# An Antibody Fv on a Mixed Surface of a 4Fe-4S Subunit: Substitutions in H1, H2, H3, L2 and L3

How does a binder hold a surface that is greasy in one spot, charged in the next, and lined with exposed backbone? That is the problem posed by our target, the 4Fe-4S cluster-binding subunit of a bacterial molybdopterin oxidoreductase. The structures and binding effects discussed here are all computed; none is measured.

Target sequence: MKKELICISCPLGCHLTVDADNKTVTGNTCKRGEVYGLNEVINPVRVITSTVKIEGARLPVLPVKTNGAIPKSLNFEAIKVINDVICKAPIKVGDIIIKDILGTGVDVVASRSLN

Starting binder, an antibody Fv (VH, then VL): VH: QVQLQQSGPELVRPGASVKISCKASGYTFTGQAINWVKQRPGQGLEWIGWIYLAGGVTKYNEKFKGKATLTVDKSSSTAFMQLSSLTSEDSAVYFCATRDSDGLDYWGQGTTVTVSS VL: DIVMTQAAFSNPVTLGTSASISCRSSKSLLEGDLDKFLYWYLQRPGQSPQLLIYRVSNRASGVPDRFSGSGSGTDFALRISRVEAEDVGVYYCGQDFENTYTFGTGTKLELK

Residues are numbered sequentially along each chain, not by an antibody scheme. Binder residues carry the prefix H: or L:, and target residues carry none.

The site mixes helix residues E77, K80, V81 and D84, strand residues I86, C87 and K88, and a loop from I97 to G103. Oily side chains (V81, V85, L102) sit among acids (D84, D100) and lysines (K80, K99). In the starting model, H:Y52 and H:W50 pack on L102, H:K74 forms a salt bridge with D84, and L:N99 reaches the backbone of the loop. Each step below changes the parent, the best design so far.

## H:G31->R + H:G55->L

Does the H:G31->R + H:G55->L variant, altered in CDR-H1 and CDR-H2, show enhanced affinity over the parent?

Result: No, predicted affinity is greatly diminished, and the parent stays. In the parent, H:G31 only grazes V85 and I98, while the backbone of H:G55 hydrogen-bonds to D84. The variant yields no pose reliable enough to show new contacts. A likely reason is size: both glycines acquire bulky side chains where the parent has none.

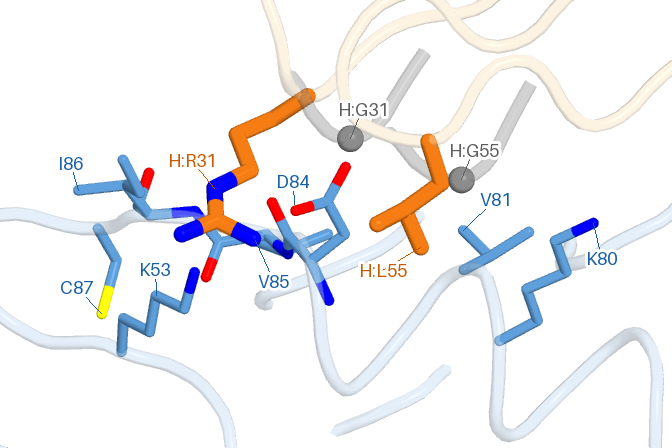
H:G55->L and H:G31->R near K53, K80, V81, D84, V85, I86 and C87, with the variant laid onto the parent's pose; old side chains are gray, new ones orange and target residues blue. In every panel, a dashed line is a polar contact in that particular model; only those that persist from model to model count as bonds in the text.

## H:A54->Q + H:D102->S

If we make H:A54->Q in CDR-H2 and H:D102->S in CDR-H3, do we lose affinity?

Result: Yes, predicted affinity falls by a large margin, so the parent is kept. H:A54 packs on D84 and V85, and H:D102 lightly touches K99. The model gives no dependable placement for either replacement. Perhaps glutamine is simply too large for the place a small alanine fills, though the pair cannot tell us which substitution matters more.

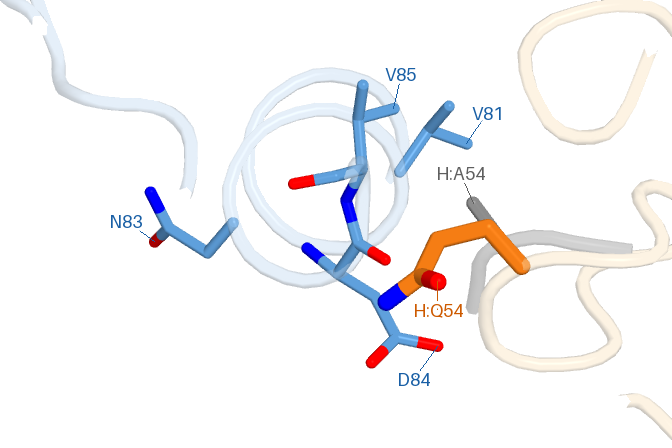
H:A54->Q near V81, N83, D84 and V85, with the variant laid onto the parent's pose.

## H:A54->N + L:N99->T

Does H:A54->N in CDR-H2, joined with L:N99->T in CDR-L3, weaken the interaction between the binder and the target?

Result: Yes, it is predicted to weaken the interaction severely, and the parent is unchanged. H:A54 packs on D84 and V85. The side chain of L:N99 hydrogen-bonds to the backbone of L102 and G103, and also packs on G103. What replaces these contacts is unclear, because the predicted pose cannot be trusted. Threonine lacks asparagine's amide group, which may matter here, but H:A54 changes too.

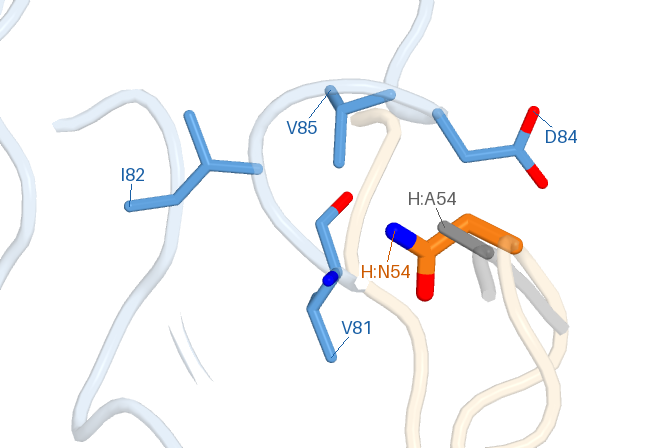
H:A54->N near V81, I82, D84 and V85, with the variant laid onto the parent's pose.

## H:D102->N + L:N99->E

Is H:D102->N + L:N99->E, one substitution in each chain's third CDR, expected to increase the affinity of the binder for the target?

Result: No; a large decrease is expected, and the parent remains. H:D102 makes only slight contact with K99, whereas L:N99 holds the backbone of L102 and G103. No well-supported pose emerges for the variant. One inference is that glutamate brings unwelcome negative charge to a region where L:D96 already lies near D100.

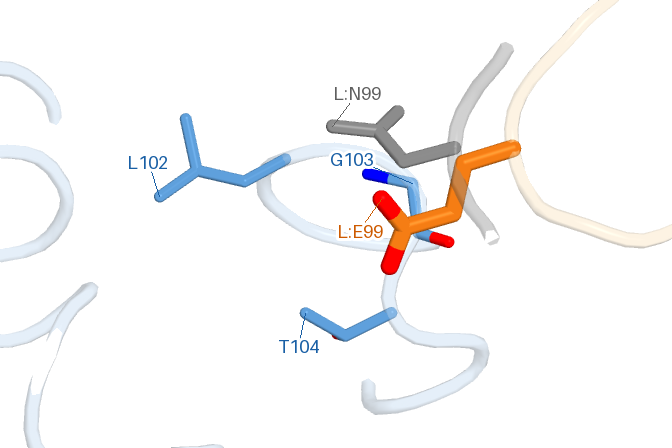
L:N99->E near L102, G103 and T104.

## H:Y52->L + H:D102->E

Could H:Y52->L in CDR-H2 and H:D102->E in CDR-H3 cost the binder some of its grip on the target?

Result: Yes, the predicted grip loosens greatly, and the parent stands. H:Y52 packs on V81 and L102, and its side chain hydrogen-bonds to the backbone of L102. H:D102 just grazes K99, and glutamate would keep its charge. The variant's own contacts cannot be read with any confidence. Leucine is oily but has neither an aromatic ring nor a hydrogen-bonding group, a plausible part of the loss.

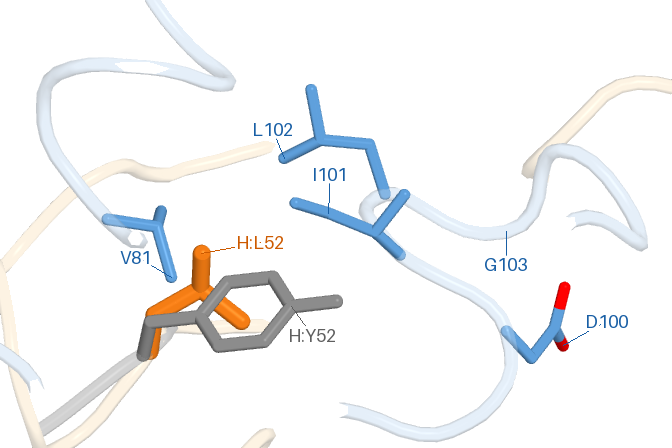
H:Y52->L near V81, D100, I101, L102 and G103, with the variant laid onto the parent's pose.

## H:F29->S + H:S101->N

Does the H:F29->S + H:S101->N variant, altered in CDR-H1 and CDR-H3, show enhanced affinity over the parent?

Result: Yes, predicted affinity is enhanced, and both substitutions pass into the new parent. Neither original residue has a steady contact with the target. Now H:S29 packs on C87 and its side chain hydrogen-bonds to the backbone of I97, while the backbone of H:N101 hydrogen-bonds to K99. The backbone of H:T28 also pairs with that of K88. A small polar serine plausibly suits exposed backbone better than phenylalanine does, but the pair shares the credit.

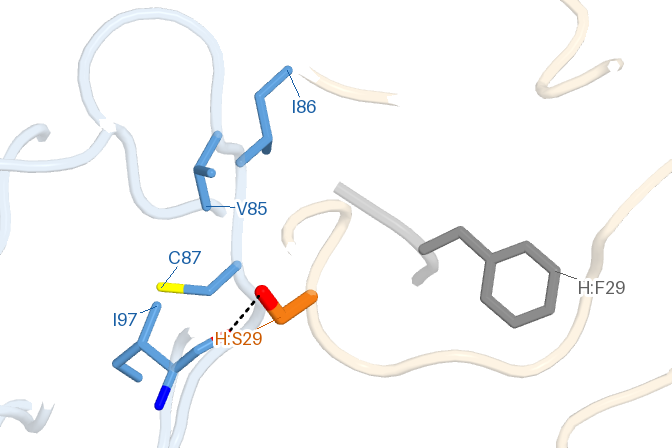
H:F29->S near V85, I86, C87 and I97, with the old binder laid onto the new pose.

## H:S29->P + H:G55->R

If we make H:S29->P in CDR-H1 and H:G55->R in CDR-H2, do we lose affinity?

Result: Yes, predicted affinity falls steeply, and the parent is retained. H:S29 packs on C87 and bonds through its side chain to the backbone of I97; H:G55 uses its own backbone to reach D84. The model cannot place the variant securely. Proline has no side-chain group to replace serine's hydrogen bond, which may contribute. Arginine's charge might seem to suit D84, yet it brings no predicted rescue.

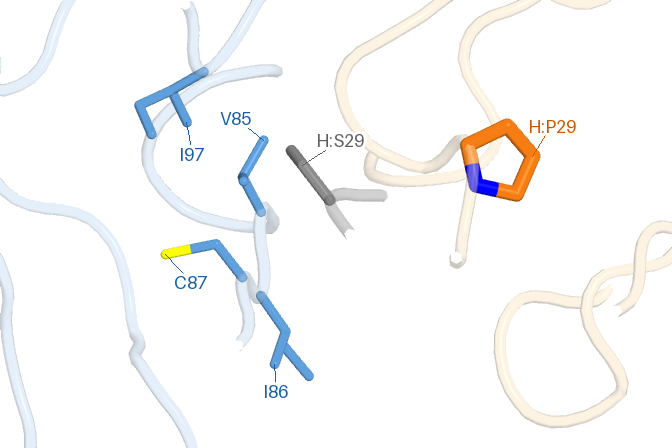
H:S29->P near V85, I86, C87 and I97, with the variant laid onto the parent's pose.

## H:T28->S + H:G55->L

Does H:T28->S in CDR-H1, with H:G55->L in CDR-H2, weaken the interaction between the binder and the target?

Result: Yes, the interaction is predicted to weaken drastically, leaving the parent in place. H:T28 meets K88 backbone to backbone, and the backbone of H:G55 hydrogen-bonds to D84. The resulting pose is too uncertain to interpret. Threonine to serine is a mild change, so the much larger leucine at H:55 is the likelier source of trouble, though this pair does not prove it.

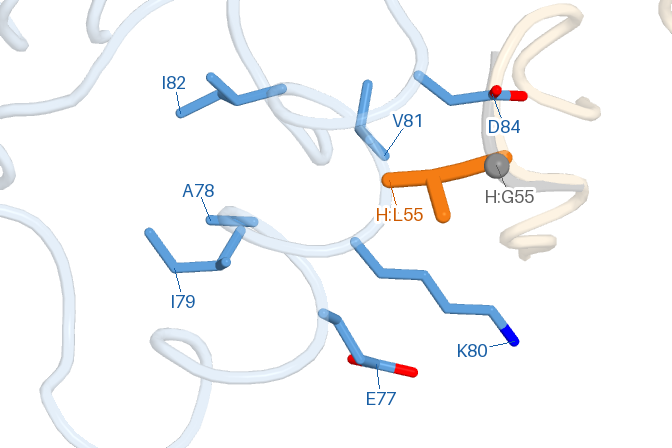
H:G55->L near E77, A78, I79, K80, V81, I82 and D84, with the variant laid onto the parent's pose.

## H:T30->L + H:R99->Y

Is H:T30->L + H:R99->Y, in CDR-H1 and CDR-H3, expected to increase the affinity of the binder for the target?

Result: No; a marked decrease is expected, and the parent holds. H:T30 hydrogen-bonds to the backbone of I86 through both its side chain and its backbone. H:R99 packs on K99 and D100 and forms a salt bridge with D100. No credible arrangement is predicted for the replacements. Leucine cannot supply the side-chain hydrogen bond, nor tyrosine the positive charge, so either loss could contribute.

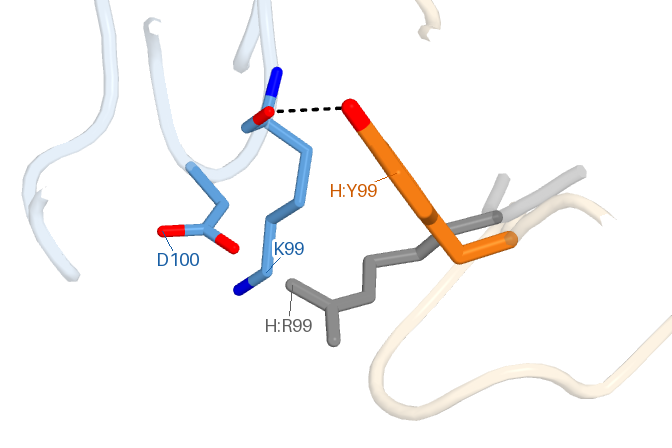
H:R99->Y near K99 and D100.

## H:T30->N + H:L104->F

Could H:T30->N in CDR-H1 and H:L104->F in CDR-H3 cost the binder some of its grip on the target?

Result: No, the predicted grip tightens, and both substitutions are carried forward. H:N30 keeps the side-chain and backbone hydrogen bonds to the backbone of I86 and adds packing on V85. Position H:104 has no steady target contact before or after. Meanwhile H:R99 loses its packing on K99 and D100, and H:D102 loses a salt bridge with K99. Asparagine's polar side chain plausibly suits this edge, but H:L104->F may contribute indirectly.

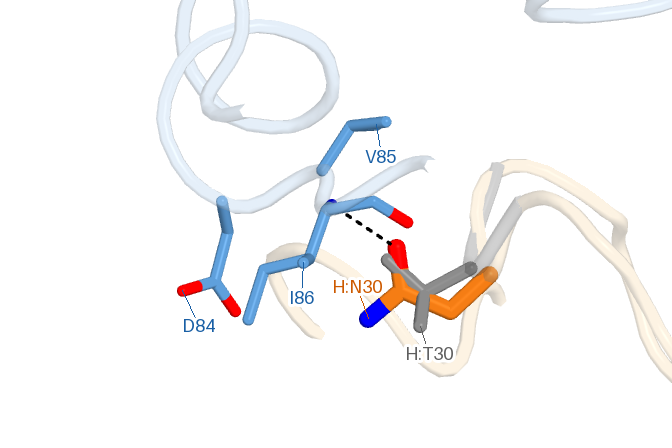
H:T30->N near D84, V85 and I86.

## H:Y52->R + H:D102->L

Does the H:Y52->R + H:D102->L variant, altered in CDR-H2 and CDR-H3, show enhanced affinity over the parent?

Result: No, predicted affinity is much diminished, and the parent continues. H:Y52 packs on V81 and L102 and hydrogen-bonds to the backbone of L102; H:R52 keeps only the packing on V81. H:D102 hardly meets K99, while H:L102 packs on K88. The binder also sits differently, so contacts cannot be compared one for one. Losing tyrosine's aromatic ring is a plausible part of the cost.

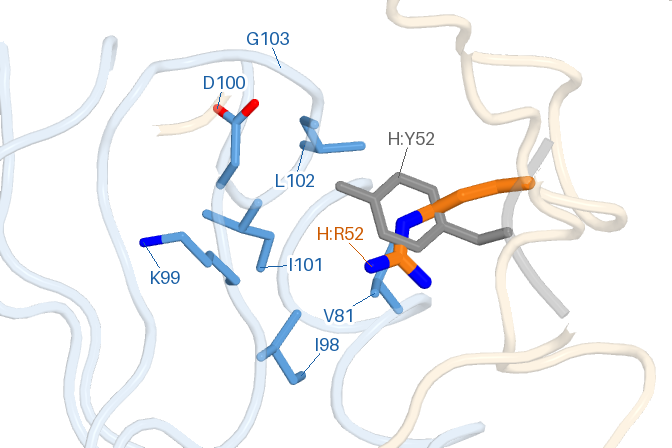
H:Y52->R near V81, I98, K99, D100, I101, L102 and G103.

## H:N30->L + H:A54->K

If we make H:N30->L in CDR-H1 and H:A54->K in CDR-H2, do we lose affinity?

Result: Yes, a large fall in affinity is predicted, and the parent survives. H:N30 packs on V85 and bonds to the backbone of I86; H:L30 instead meets D84 backbone to backbone. H:A54 packs on D84 and V85, while H:K54 forms a salt bridge with D84. The pose shifts as well. The new charge pair evidently does not compensate in the model, perhaps because leucine lacks asparagine's polar group.

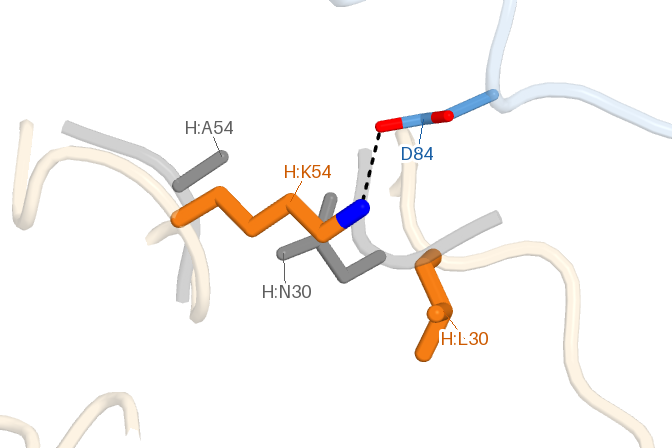
H:N30->L and H:A54->K near D84, with the old binder laid onto the new pose.

## H:T28->E + H:N30->Y

Does H:T28->E + H:N30->Y, both in CDR-H1, weaken the interaction between the binder and the target?

Result: Yes, it is predicted to weaken the interaction, plainly but less drastically than some substitutions do, and the parent stays. H:T28 gives up its backbone pairing with K88, and H:E28 merely grazes I96. H:Y30 trades the bonds to I86 for packing on V85, C87 and I97, plus hydrogen bonds to the backbone of K88 and I97. H:D100 gains a salt bridge with K99, but H:S29 and H:N101 lose their hydrogen bonds. These contacts do not explain the decline.

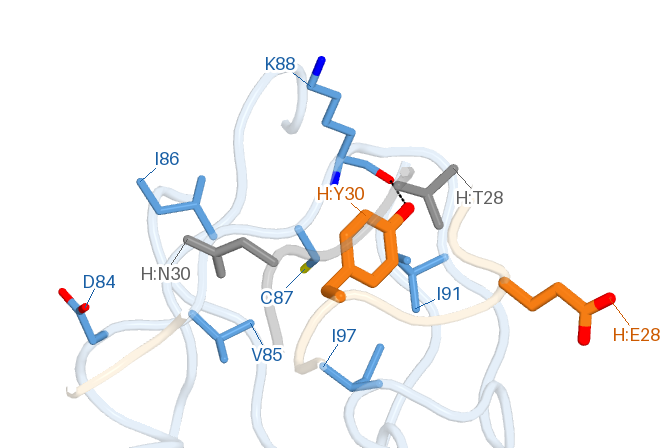
H:N30->Y and H:T28->E near D84, V85, I86, C87, K88, I91 and I97.

## H:Y52->K + H:D100->Y

Is H:Y52->K + H:D100->Y, in CDR-H2 and CDR-H3, expected to increase the affinity of the binder for the target?

Result: No; a large decrease is expected, and the parent is unmoved. H:Y52 packs on V81 and L102 and bonds to the backbone of L102, whereas H:D100 has only a faint contact with K99. The variant's placement is too doubtful to give new contacts. Lysine, like leucine and arginine before it, lacks the aromatic ring, which may be part of the reason.

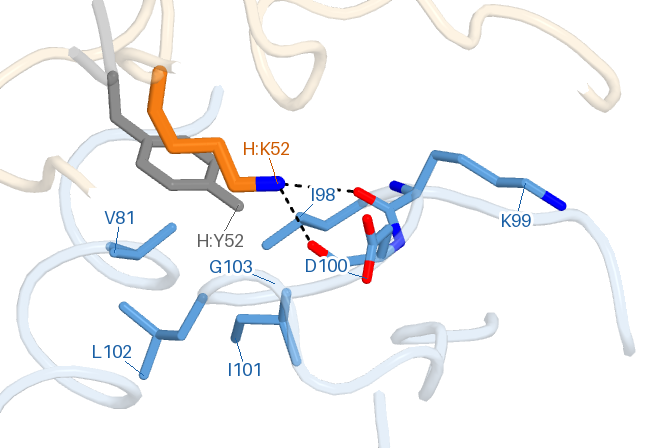
H:Y52->K near V81, I98, K99, D100, I101, L102 and G103.

## H:G31->S + L:N58->T

Could H:G31->S in CDR-H1 and L:N58->T in CDR-L2 cost the binder some of its grip on the target?

Result: No, the grip is predicted to tighten, and both substitutions join the parent. H:G31 only skims V85, I97 and I98. H:S31 packs on V85 and I98, and its side chain hydrogen-bonds to the backbone of I97. H:N30 gains a side-chain bond to the backbone of D84, although H:T28, H:S29 and H:N30 each lose a hydrogen bond. Serine is small and polar, a plausible match for this spot. Position L:58 has no steady target contact either way, but its effect is not isolated.

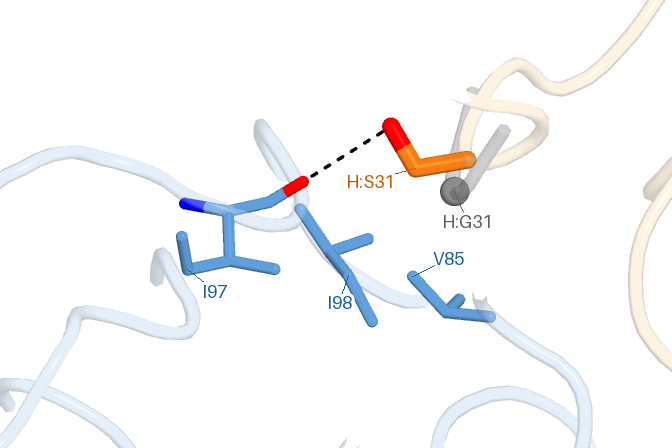
H:G31->S near V85, I97 and I98.

## H:W50->T + H:D100->W

Does the H:W50->T + H:D100->W variant, altered in CDR-H2 and CDR-H3, show enhanced affinity over the parent?

Result: No, predicted affinity is severely diminished, and the parent remains. H:W50 packs on L102, and H:D100 lightly touches K99. Nothing firm can be said about where the new side chains go. Threonine offers L102 far less surface than tryptophan, a reasonable but unisolated explanation.

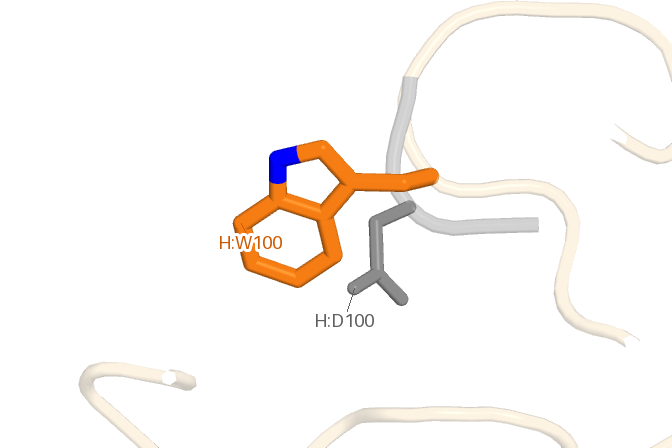
H:D100->W, with no target residue close enough to be drawn.

## L:N99->L + L:Y101->S

If we make L:N99->L and L:Y101->S, both in CDR-L3, do we lose affinity?

Result: Yes, predicted affinity falls, plainly rather than drastically, and the parent is kept. L:N99 hydrogen-bonds to the backbone of L102 and packs on G103; L:L99 packs on T104 instead. L:Y101 loses its slight contact with D100 and G103, and L:D96 now lies close to D100, like charge facing like. Leucine cannot replace asparagine's hydrogen bond, which probably contributes.

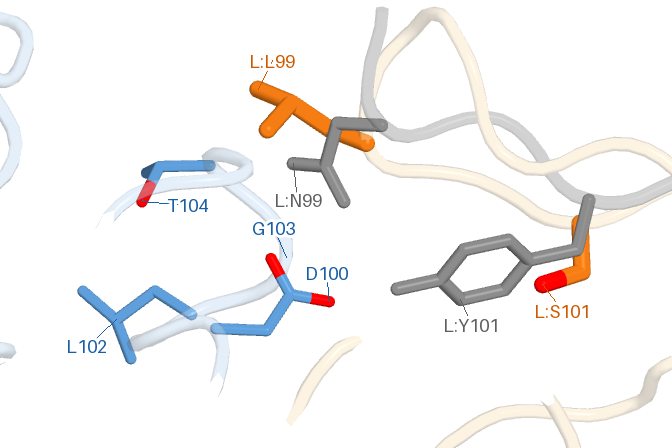
L:N99->L and L:Y101->S near D100, L102, G103 and T104.

## The design that stands

The overall best is the parent formed at the H:G31->S + L:N58->T step. It carries H:F29->S, H:T30->N, H:G31->S, H:S101->N, H:L104->F and L:N58->T, and is predicted to bind far better than the start.

Final binder (VH, then VL): VH: QVQLQQSGPELVRPGASVKISCKASGYTSNSQAINWVKQRPGQGLEWIGWIYLAGGVTKYNEKFKGKATLTVDKSSSTAFMQLSSLTSEDSAVYFCATRDNDGFDYWGQGTTVTVSS VL: DIVMTQAAFSNPVTLGTSASISCRSSKSLLEGDLDKFLYWYLQRPGQSPQLLIYRVSTRASGVPDRFSGSGSGTDFALRISRVEAEDVGVYYCGQDFENTYTFGTGTKLELK

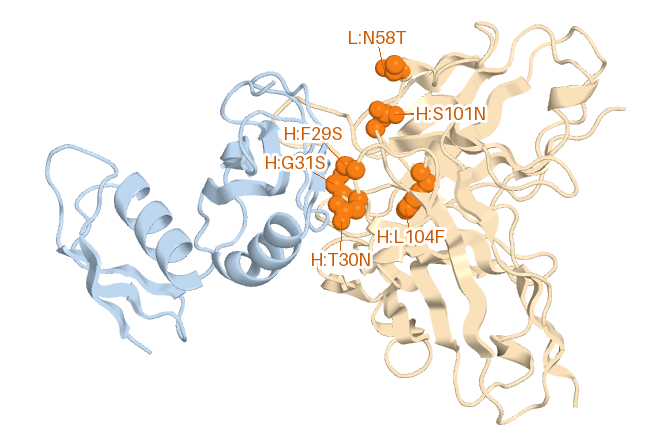
The whole final complex, with the target pale blue, the binder pale orange, and the side chains that differ from the start shown as orange spheres.

## What this target wants from a binder

What do the predictions favor? Along V85, I86 and I97, they favor small polar side chains in CDR-H1: serine at H:29 and H:31, asparagine at H:30. These can contact oily residues while bonding to exposed backbone. Proline at H:29, arginine at H:31, and leucine or tyrosine at H:30 all fare worse, though always alongside another substitution.

Around V81 and L102, the predictions favor aromatic residues: tyrosine at H:52, where leucine, arginine and lysine all fail in pairs, and tryptophan at H:50, where only threonine is tried. Beside D84, they favor staying small, with alanine at H:54 and glycine at H:55. Every larger replacement there accompanies a large predicted loss, even lysine at H:54 with its new salt bridge.

On the light chain, asparagine at L:99 is favored for its hold on the loop backbone; threonine, glutamate and leucine all do worse in their pairs. H:V57, which packs on E77, K80 and V81, and H:K74, which forms a salt bridge with D84, look useful in the final model but are never varied.

Some doubts remain. The acids at H:100 and H:102 are changed only alongside other substitutions, so their worth is unresolved. The H:R99 salt bridge with D100 is absent from the final interface, so its importance is uncertain too. The predictions therefore favor keeping the aromatic, small and backbone-bonding positions intact, and avoiding bulk beside D84 or extra negative charge near D100.